Biochemist: The target is Replication protein A C-terminal domain-containing protein, from Methanobrevibacter.

Target sequence: MINITRNEEVVLNQIKIYAIEYPEGVPVNILRKELGFHEYDLVHILEELQDKGLVVFKDNTAQLSESEKEINTVNSKKDLEELELNQKEKDSYKLIQELVDDRNLVSKYTLEGHLLYGDLELSNFRMYHIILSLQNKGLLKSIDKDDGEYYLLVE

Starting minibinder: RTRREYIEDDLELLQEHLDKLERMGANEEIFRILLEQFRRVVDEETYREGKRVFDEFMRRWRARQ

Modelled complex:
């Protein structure tokens, strides 16, 4: 049994749909346009799917792996242990839990300031990847409000 | 942590991701997408050093093609 995130499921299913038109592999550009992901966010999801043996990513195309294993889509918070967080992701998630208000919101400025200059002392690129991973795993969402950018800690 | 230590951490991570993408079978277009995201996220000094890391990676990668 292979555990995937909701975003990974969405991408995998779109590859299945497009496989008829693109038997040699679906161009990443086509998947990005169809699904509305930022280019590197989609590449990150494809990396994870390939690491799990579900997708072959080659020459900027993606196609289904010939291996057929059972797939389980992991829901976010209530299946946290199945999300396989590394230590930095766990520490960051704990910090986010401490910083959010009663609506589970924290400003982008506040959270990133604590990640960069607090006890975790993350570099900018490492912080970007941790946030991207938490968003891919369904634990965090970006929210744009009139008064600024926020992260939502997902229930 | 010093400024230098933060830069080195980002360079190390950039290298790690380039190597992973190569193992996945990525090509130059994908490597450049990673570099562009790196540029957007880091400061100018870190980017200049990362660009050197990237250019060296590309030279080695092209030699293996």
């Amino acid at each position: 049994m292979i555990n995937i995130t909701r975003n990974e499921e969405v991408v995998l299913n779109q590859i299945k749909i497009y496989a008829i038109e693109y038997p040699e592999g679906v161009p990443v550009n086509i998947l990005r346009k169809e699904l509305g992901f930022h280019e590197y966010d989609l590449v990150h999801i494809l990396e994870e799917l390939q690491d799990k043996g579900l997708v072959v990513f080659k020459d900027n195309t993606a196609q289904l792996s010939e291996s057929e294993k059972e797939i389980n889509t992991v829901n976010s918070k209530k299946d946290l242990e199945e999300l396989e967080l590394n230590q930095k992701e766990k520490d960051s998630y704990k910090l986010i839990q401490e910083l959010v208000d009663d609506r589970n919101l924290v400003s982008k400025y506040t959270l990133e300031g604590h990640l960069l200059y607090g006890d975790l002392e993350l570099s900018n690129f490492r912080m970007y990847h941790i946030i991207l991973s938490l968003q891919n795993k369904g634990l965090l969402k970006s929210i744009d409000k009139d008064d600024g950018e926020y992260y939502l800690l997902v229930e | 942590r010093t400024r230098r230590e933060y830069i080195e951490d980002d360079l190390e991570l950039l290298q790690e991701h380039l190597d992973k993408l190569e193992r996945m079978g990525a090509n130059e277009e994908i490597f450049r997408i990673l570099l562009e995201q790196f540029r957007r996220v880091v400061d100018e000094e870190t980017y200049r050093e990362g660009k050197r890391v990237f250019d060296e990676f590309m030279r080695r990668w092209r030699a293996r093609q």

All structures and changes in binding here are computed predictions, unconfirmed by measurement.

What does Asp10→Asn do in the binder?

Structural biologist: It is expected to hurt badly. Binder Asp10 hydrogen-bonds to target Ser123 and the backbone of Phe125, and with Asn the binder cannot be placed reliably. The two side chains are similar in size, so the carboxylate probably matters, as it often does near the start of a helix. The starting design remains the baseline.

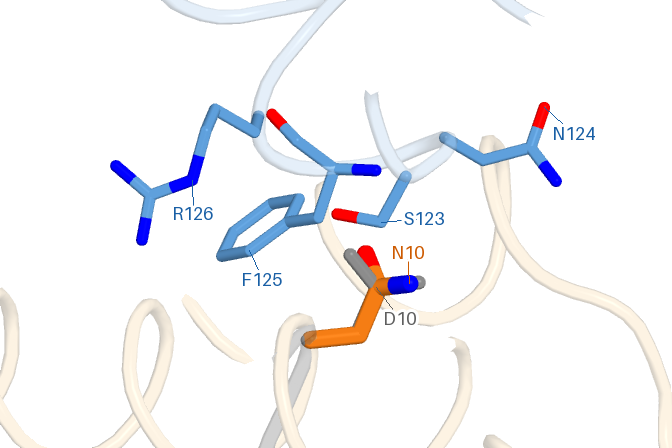
Binder Asp10→Asn overlaid near target Ser123 and Phe125, with the old side chain gray, the new one orange and target residues blue. Dashes in these pictures mark polar contacts in a single prediction; only those that persist from model to model count as bonds in the text.

Biochemist: What about Met24→Asn, in the binder's first helix?

Structural biologist: That is expected to help, and it becomes the baseline. Met rests against target Glu47, Gln50 and Phe57. Asn gives up Phe57 but hydrogen-bonds to Glu47, while binder Lys20 gains a salt bridge to target Glu48. These polar contacts may outweigh the lost packing.

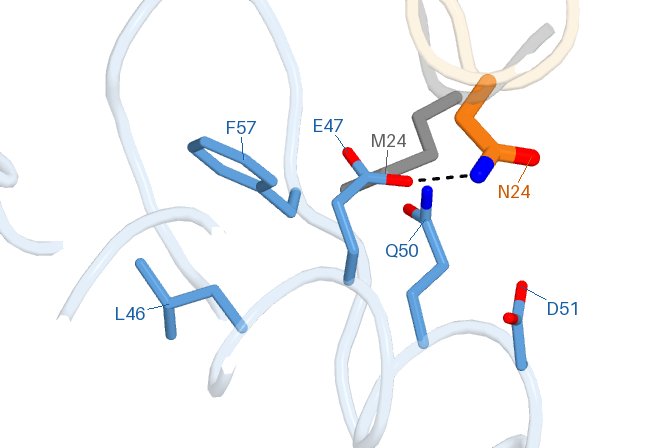
Binder Met24→Asn beside target Glu47, Gln50 and Phe57.

Biochemist: And Ile33→Arg, in the second helix?

Structural biologist: This replacement is expected to hurt greatly. Ile lies against target Glu39 and Tyr40, whereas Arg ends up near target Arg32. Binder Glu29 also loses its hydrogen bond to target Asn60. Lost packing and repulsion between like charges are plausible causes.

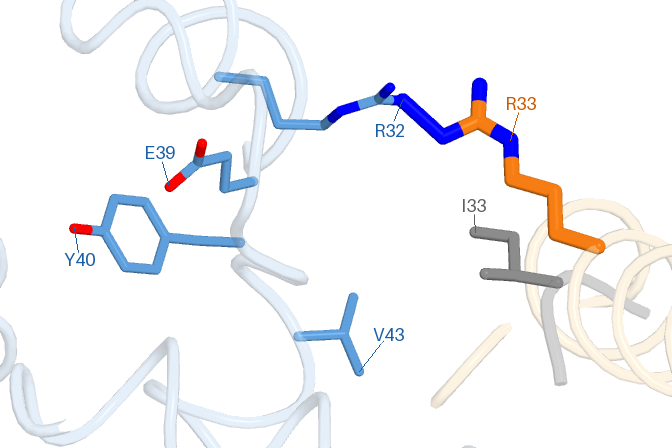
Binder Ile33→Arg with target Arg32, Glu39 and Tyr40.

Biochemist: How does Ile33→Lys fare together with Leu34→Trp?

Structural biologist: The pair is expected to hurt severely. In the baseline, both residues touch target Tyr40, and binder Leu34 also reaches target Phe125. The variant gives no trustworthy complex. Either added charge or added bulk could disrupt this aromatic patch, but their effects cannot be separated.

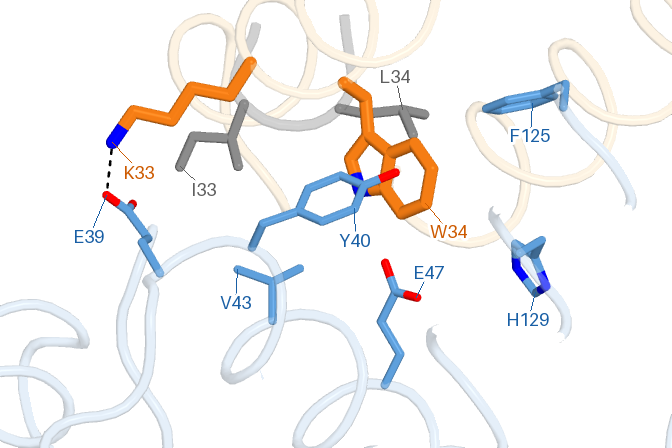
Binder Ile33→Lys and Leu34→Trp with target Glu39, Tyr40 and Phe125.

Biochemist: What happens with the binder's Arg40→Tyr?

Structural biologist: It is expected to hurt a great deal. This second-helix Arg only grazes target His38, while Tyr meets target Val10 in a different docking arrangement. So slight an original contact does not explain the size of the effect.

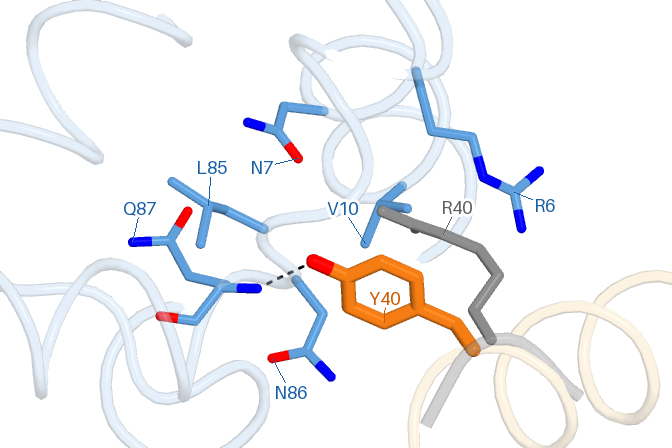
Binder Arg40→Tyr overlaid near target Asn7, Val10 and Leu85.

Biochemist: And next door, Val41→Ser?

Structural biologist: Ser is expected to hurt sharply. Val nestles against target Asn124, Phe125 and Tyr128, and without it the binder's placement is uncertain. A small hydroxyl-bearing side chain is probably a poor partner for those aromatic rings.

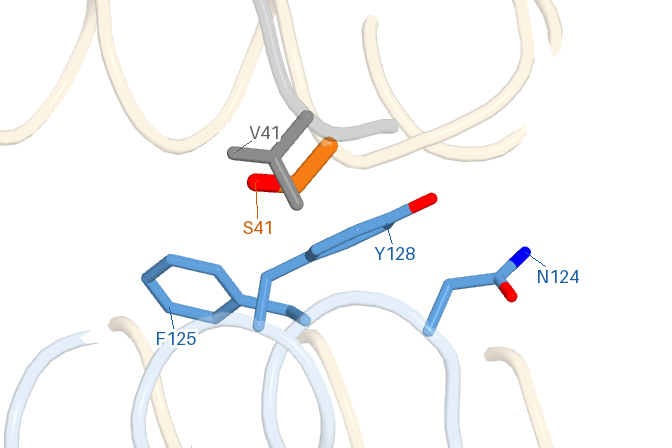
Binder Val41→Ser with target Asn124, Phe125 and Tyr128.

Biochemist: What of Leu21→Phe with Phe38→Gln, one in each helix?

Structural biologist: Together they are expected to hurt badly. Binder Leu21 touches target Glu47, and binder Phe38 touches target Phe125. No dependable arrangement emerges for the variant. Crowding at position 21 or loss of aromatic packing at 38 could be responsible.

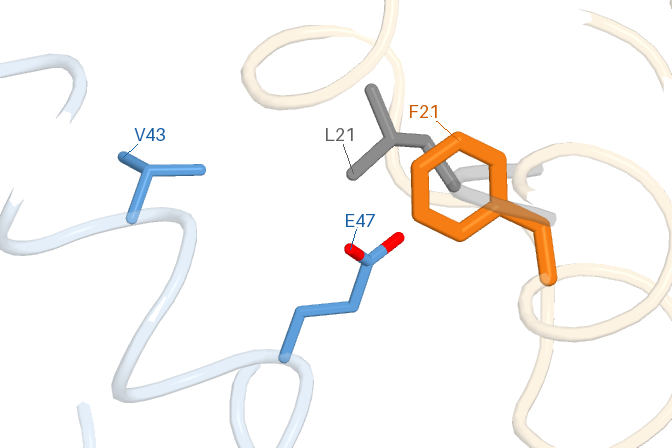
Binder Leu21→Phe beside target Val43 and Glu47.

Biochemist: How about Leu13→Arg with Leu21→Val?

Structural biologist: This variant is expected to hurt heavily, and its docking is unresolved. Binder Leu13, in the first helix, lies against target Phe125 and Arg126, so Arg might bring like charges together. The shorter Val could also lose touch with target Glu47, so neither replacement can take the blame alone.

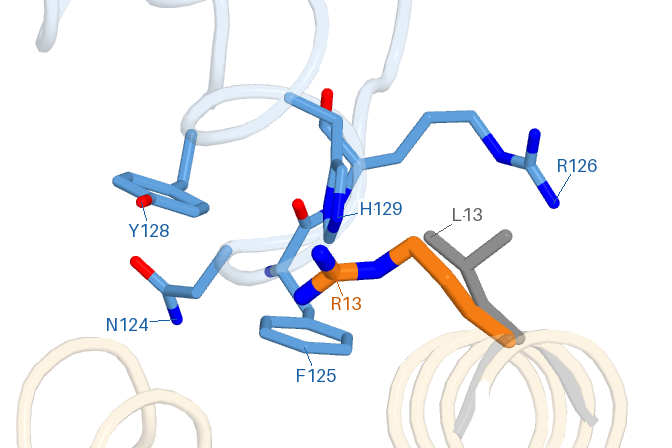
Binder Leu13→Arg overlaid near target Phe125, Arg126 and His129.

Biochemist: What does His17→Lys do in that helix?

Structural biologist: It is expected to help, and Lys17 joins Asn24 in the baseline. His hydrogen-bonds to target Tyr40 and His129, while Lys keeps only the packing against His129. Binder Asp9 and Leu13 gain packing against target Arg126 and His129, respectively. The helix may settle more closely, though the contacts at position 17 alone do not explain the gain.

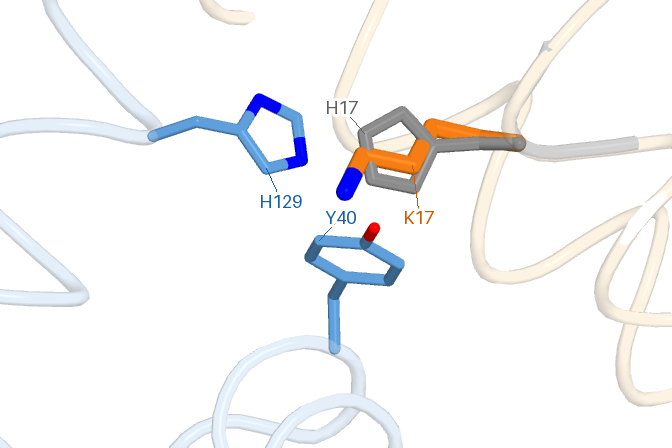
Binder His17→Lys with target Tyr40 and His129.

Biochemist: And Asn24→Met combined with Glu36→Arg?

Structural biologist: The combination is expected to help, so both enter the baseline. Met trades hydrogen bonds to target Glu47 and Gln50 for packing across Glu47, Gln50 and Phe57. In the second helix, binder Glu36 has no stable partner, but Arg forms a salt bridge with target Glu39.

Binder Asn27 also gains a backbone hydrogen bond to target Asp59, and binder Ile30 and Ile33 reach target Val28 and Val43, respectively. The charge reversal makes chemical sense, but its contribution is not isolated.

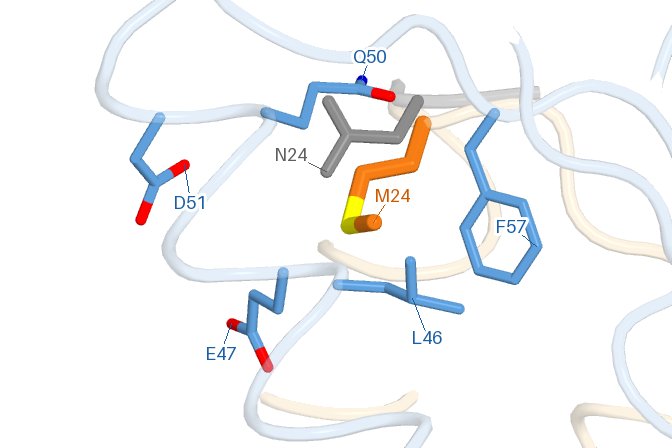
Binder Asn24→Met beside target Glu47, Gln50 and Phe57.

Biochemist: On that baseline, what about Asp10→Leu?

Structural biologist: Leu is expected to hurt greatly. It touches target Phe125 and Tyr128, but the binder docks differently and Asp's hydrogen bonds to target Ser123 and the Phe125 backbone are gone. Nonpolar contact apparently cannot substitute for them.

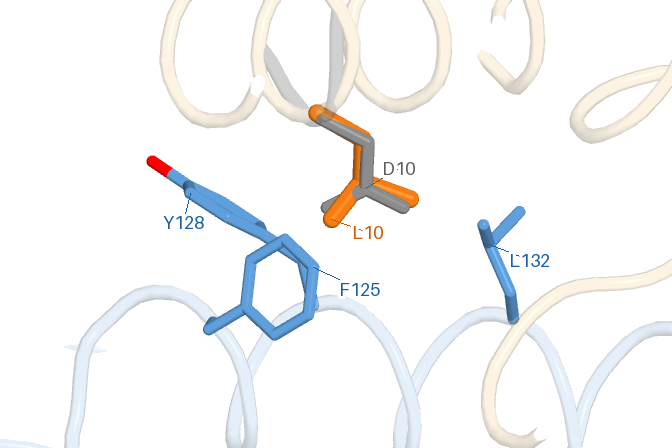
Binder Asp10→Leu overlaid near target Phe125, Tyr128 and Leu132.

Biochemist: And Asp10→Tyr?

Structural biologist: That too is expected to hurt severely. The binder shifts, and Tyr finds no lasting contact. Its hydroxyl sits at the end of a bulky ring, probably unable to reproduce Asp's compact hydrogen bonding.

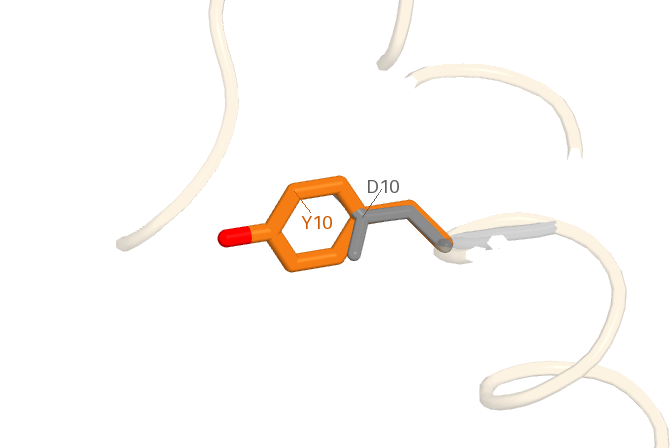
Binder Asp10→Tyr overlaid, with no target residue drawn.

Biochemist: How do Lys20→Arg and Met24→Leu do together?

Structural biologist: They are expected to hurt. Arg keeps Lys's salt bridges to target Glu47 and Asp51 and adds Glu48, but Leu misses target Phe57. The binder's Asn27 bond to target Asp59 and its Ile30 contact with target Val28 also disappear. The extra salt bridge seemingly fails to offset these losses.

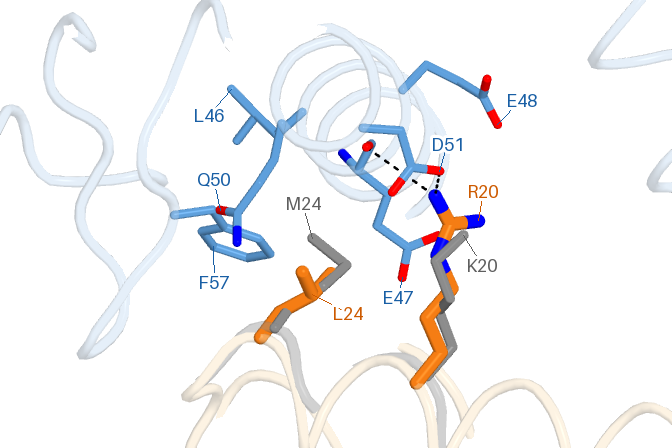
Binder Lys20→Arg and Met24→Leu with target Glu47, Glu48, Asp51 and Phe57.

Biochemist: What about Val41→Leu?

Structural biologist: It is expected to hurt badly. Leu retains target Phe125 and Tyr128 but loses Asn124. Binder Asp9 and Asp10 lose packing against target Ser123, and Asp9 against target Arg126 as well. Taken with the Ser variant, this suggests that the site needs Val's compact shape as well as its nonpolar character.

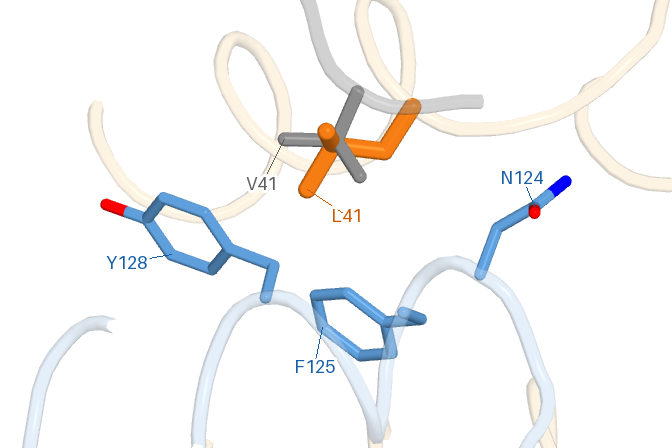
Binder Val41→Leu with target Asn124, Phe125 and Tyr128.

Biochemist: What is the prediction for Asp10→Arg?

Structural biologist: Arg is expected to hurt a great deal. The binder adopts another orientation, in which Arg has no consistent partner. As with the other replacements here, the likely problem is losing a short carboxylate suited to target Ser123 and the Phe125 backbone.

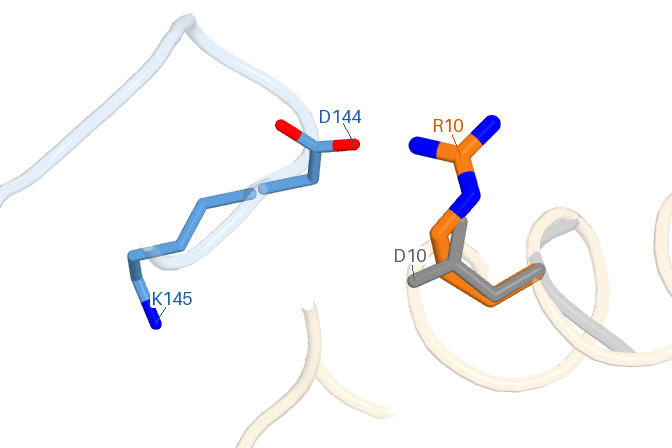
Binder Asp10→Arg overlaid near target Asp144 and Lys145.

Biochemist: And Arg1→Leu with Leu21→Gln?

Structural biologist: Those are expected to hurt heavily, leaving no reliable model of the complex. Arg1, at the binder's tip, hydrogen-bonds to the backbone of target Glu121, while binder Leu21 only brushes target Val43. Losing that bond could matter, or Gln could unsettle the binder's own packing.

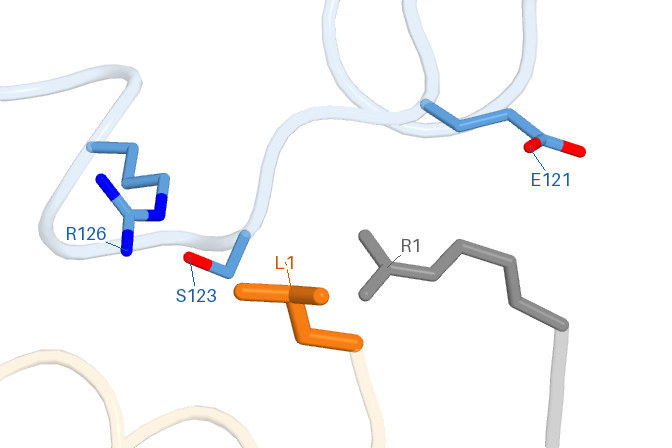
Binder Arg1→Leu overlaid near target Glu121, Ser123 and Arg126.

Biochemist: How does Met24→Arg fare?

Structural biologist: This one is expected to hurt. Arg makes salt bridges to target Glu47 and Asp51, and binder Arg40 gains a hydrogen bond to target His38. However, Met's contact with target Phe57 goes, as does binder Ile30's with target Val28. In this baseline, that packing may be worth more than charge pairing.

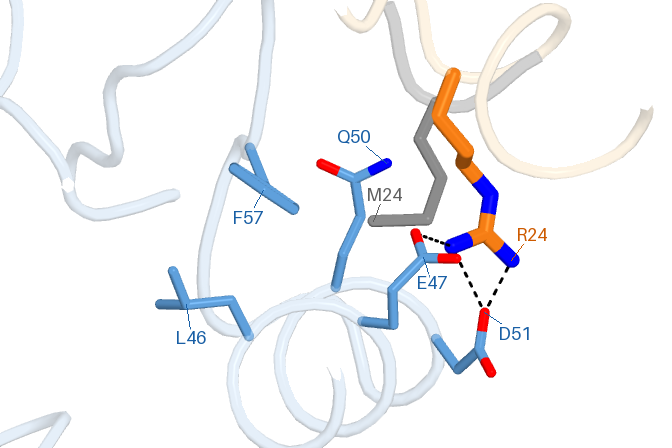
Binder Met24→Arg beside target Glu47, Asp51 and Phe57.

Biochemist: What about Arg1→His with Met24→Asn?

Structural biologist: The pair is expected to hurt. His still contacts target Glu121, and Asn hydrogen-bonds to target Glu47 and Gln50 but leaves Phe57. Binder Tyr6 gains contact with target Glu121 yet loses its bond to the backbone of target Leu116, and binder Asn27 loses its bond to target Asp59. Since Asn24 is favored in the starting design, either His1 or the changed surroundings may account for the difference.

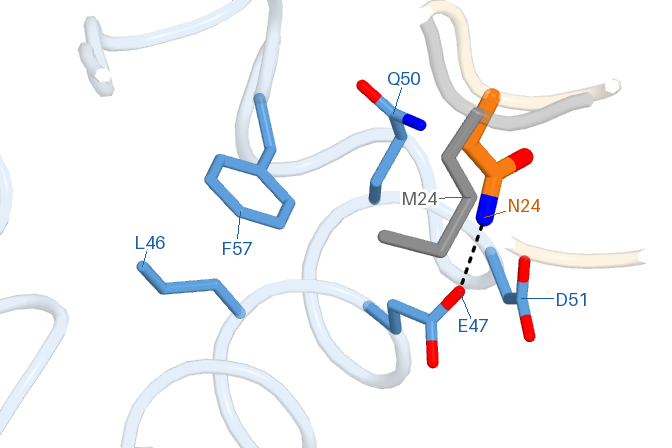
Binder Met24→Asn with target Glu47, Gln50 and Phe57.

Biochemist: Which design comes out best overall?

Structural biologist: The one carrying His17→Lys and Glu36→Arg, with position 24 back at Met. It is predicted to bind far better than the start, with a confidently modelled interface.

Final sequence: RTRREYIEDDLELLQEKLDKLERMGANEEIFRILLRQFRRVVDEETYREGKRVFDEFMRRWRARQ

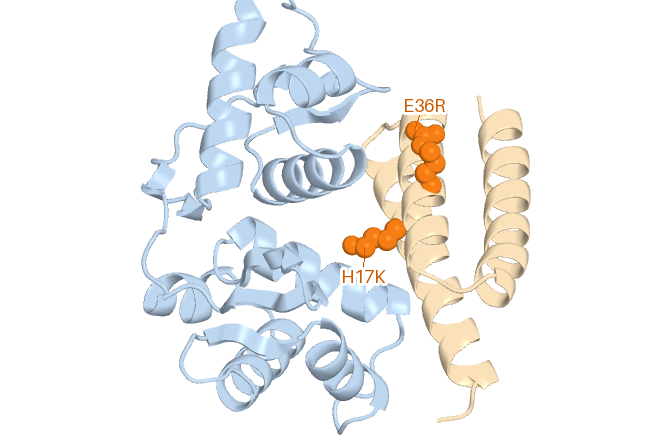
The whole final complex, with the target pale blue, the binder pale orange and the changed binder side chains, Lys17 and Arg36, as orange spheres.

Biochemist: So what does this target want from a binder?

Structural biologist: The predictions favor Asp at binder position 10, bonded to target Ser123 and the Phe125 backbone. Around target Phe125 and Tyr40 they favor a nonpolar binder face, with compact Val41 and Ile33. Binder Leu13, Leu34 and Phe38 belong to that face too, although they change only in paired variants, as do Arg1 and Leu21.

The favored design also has Lys17 against target His129, and Lys20 and Arg36 facing target acids. Binder position 24 seems to depend on context: Asn is preferred at the start, while the best design has Met reaching target Phe57.

The predictions argue against replacing binder Asp10, putting Ser or Leu at 41, a positive charge at 33 or Tyr at 40, and against adding salt bridges at the cost of packing in the final interface.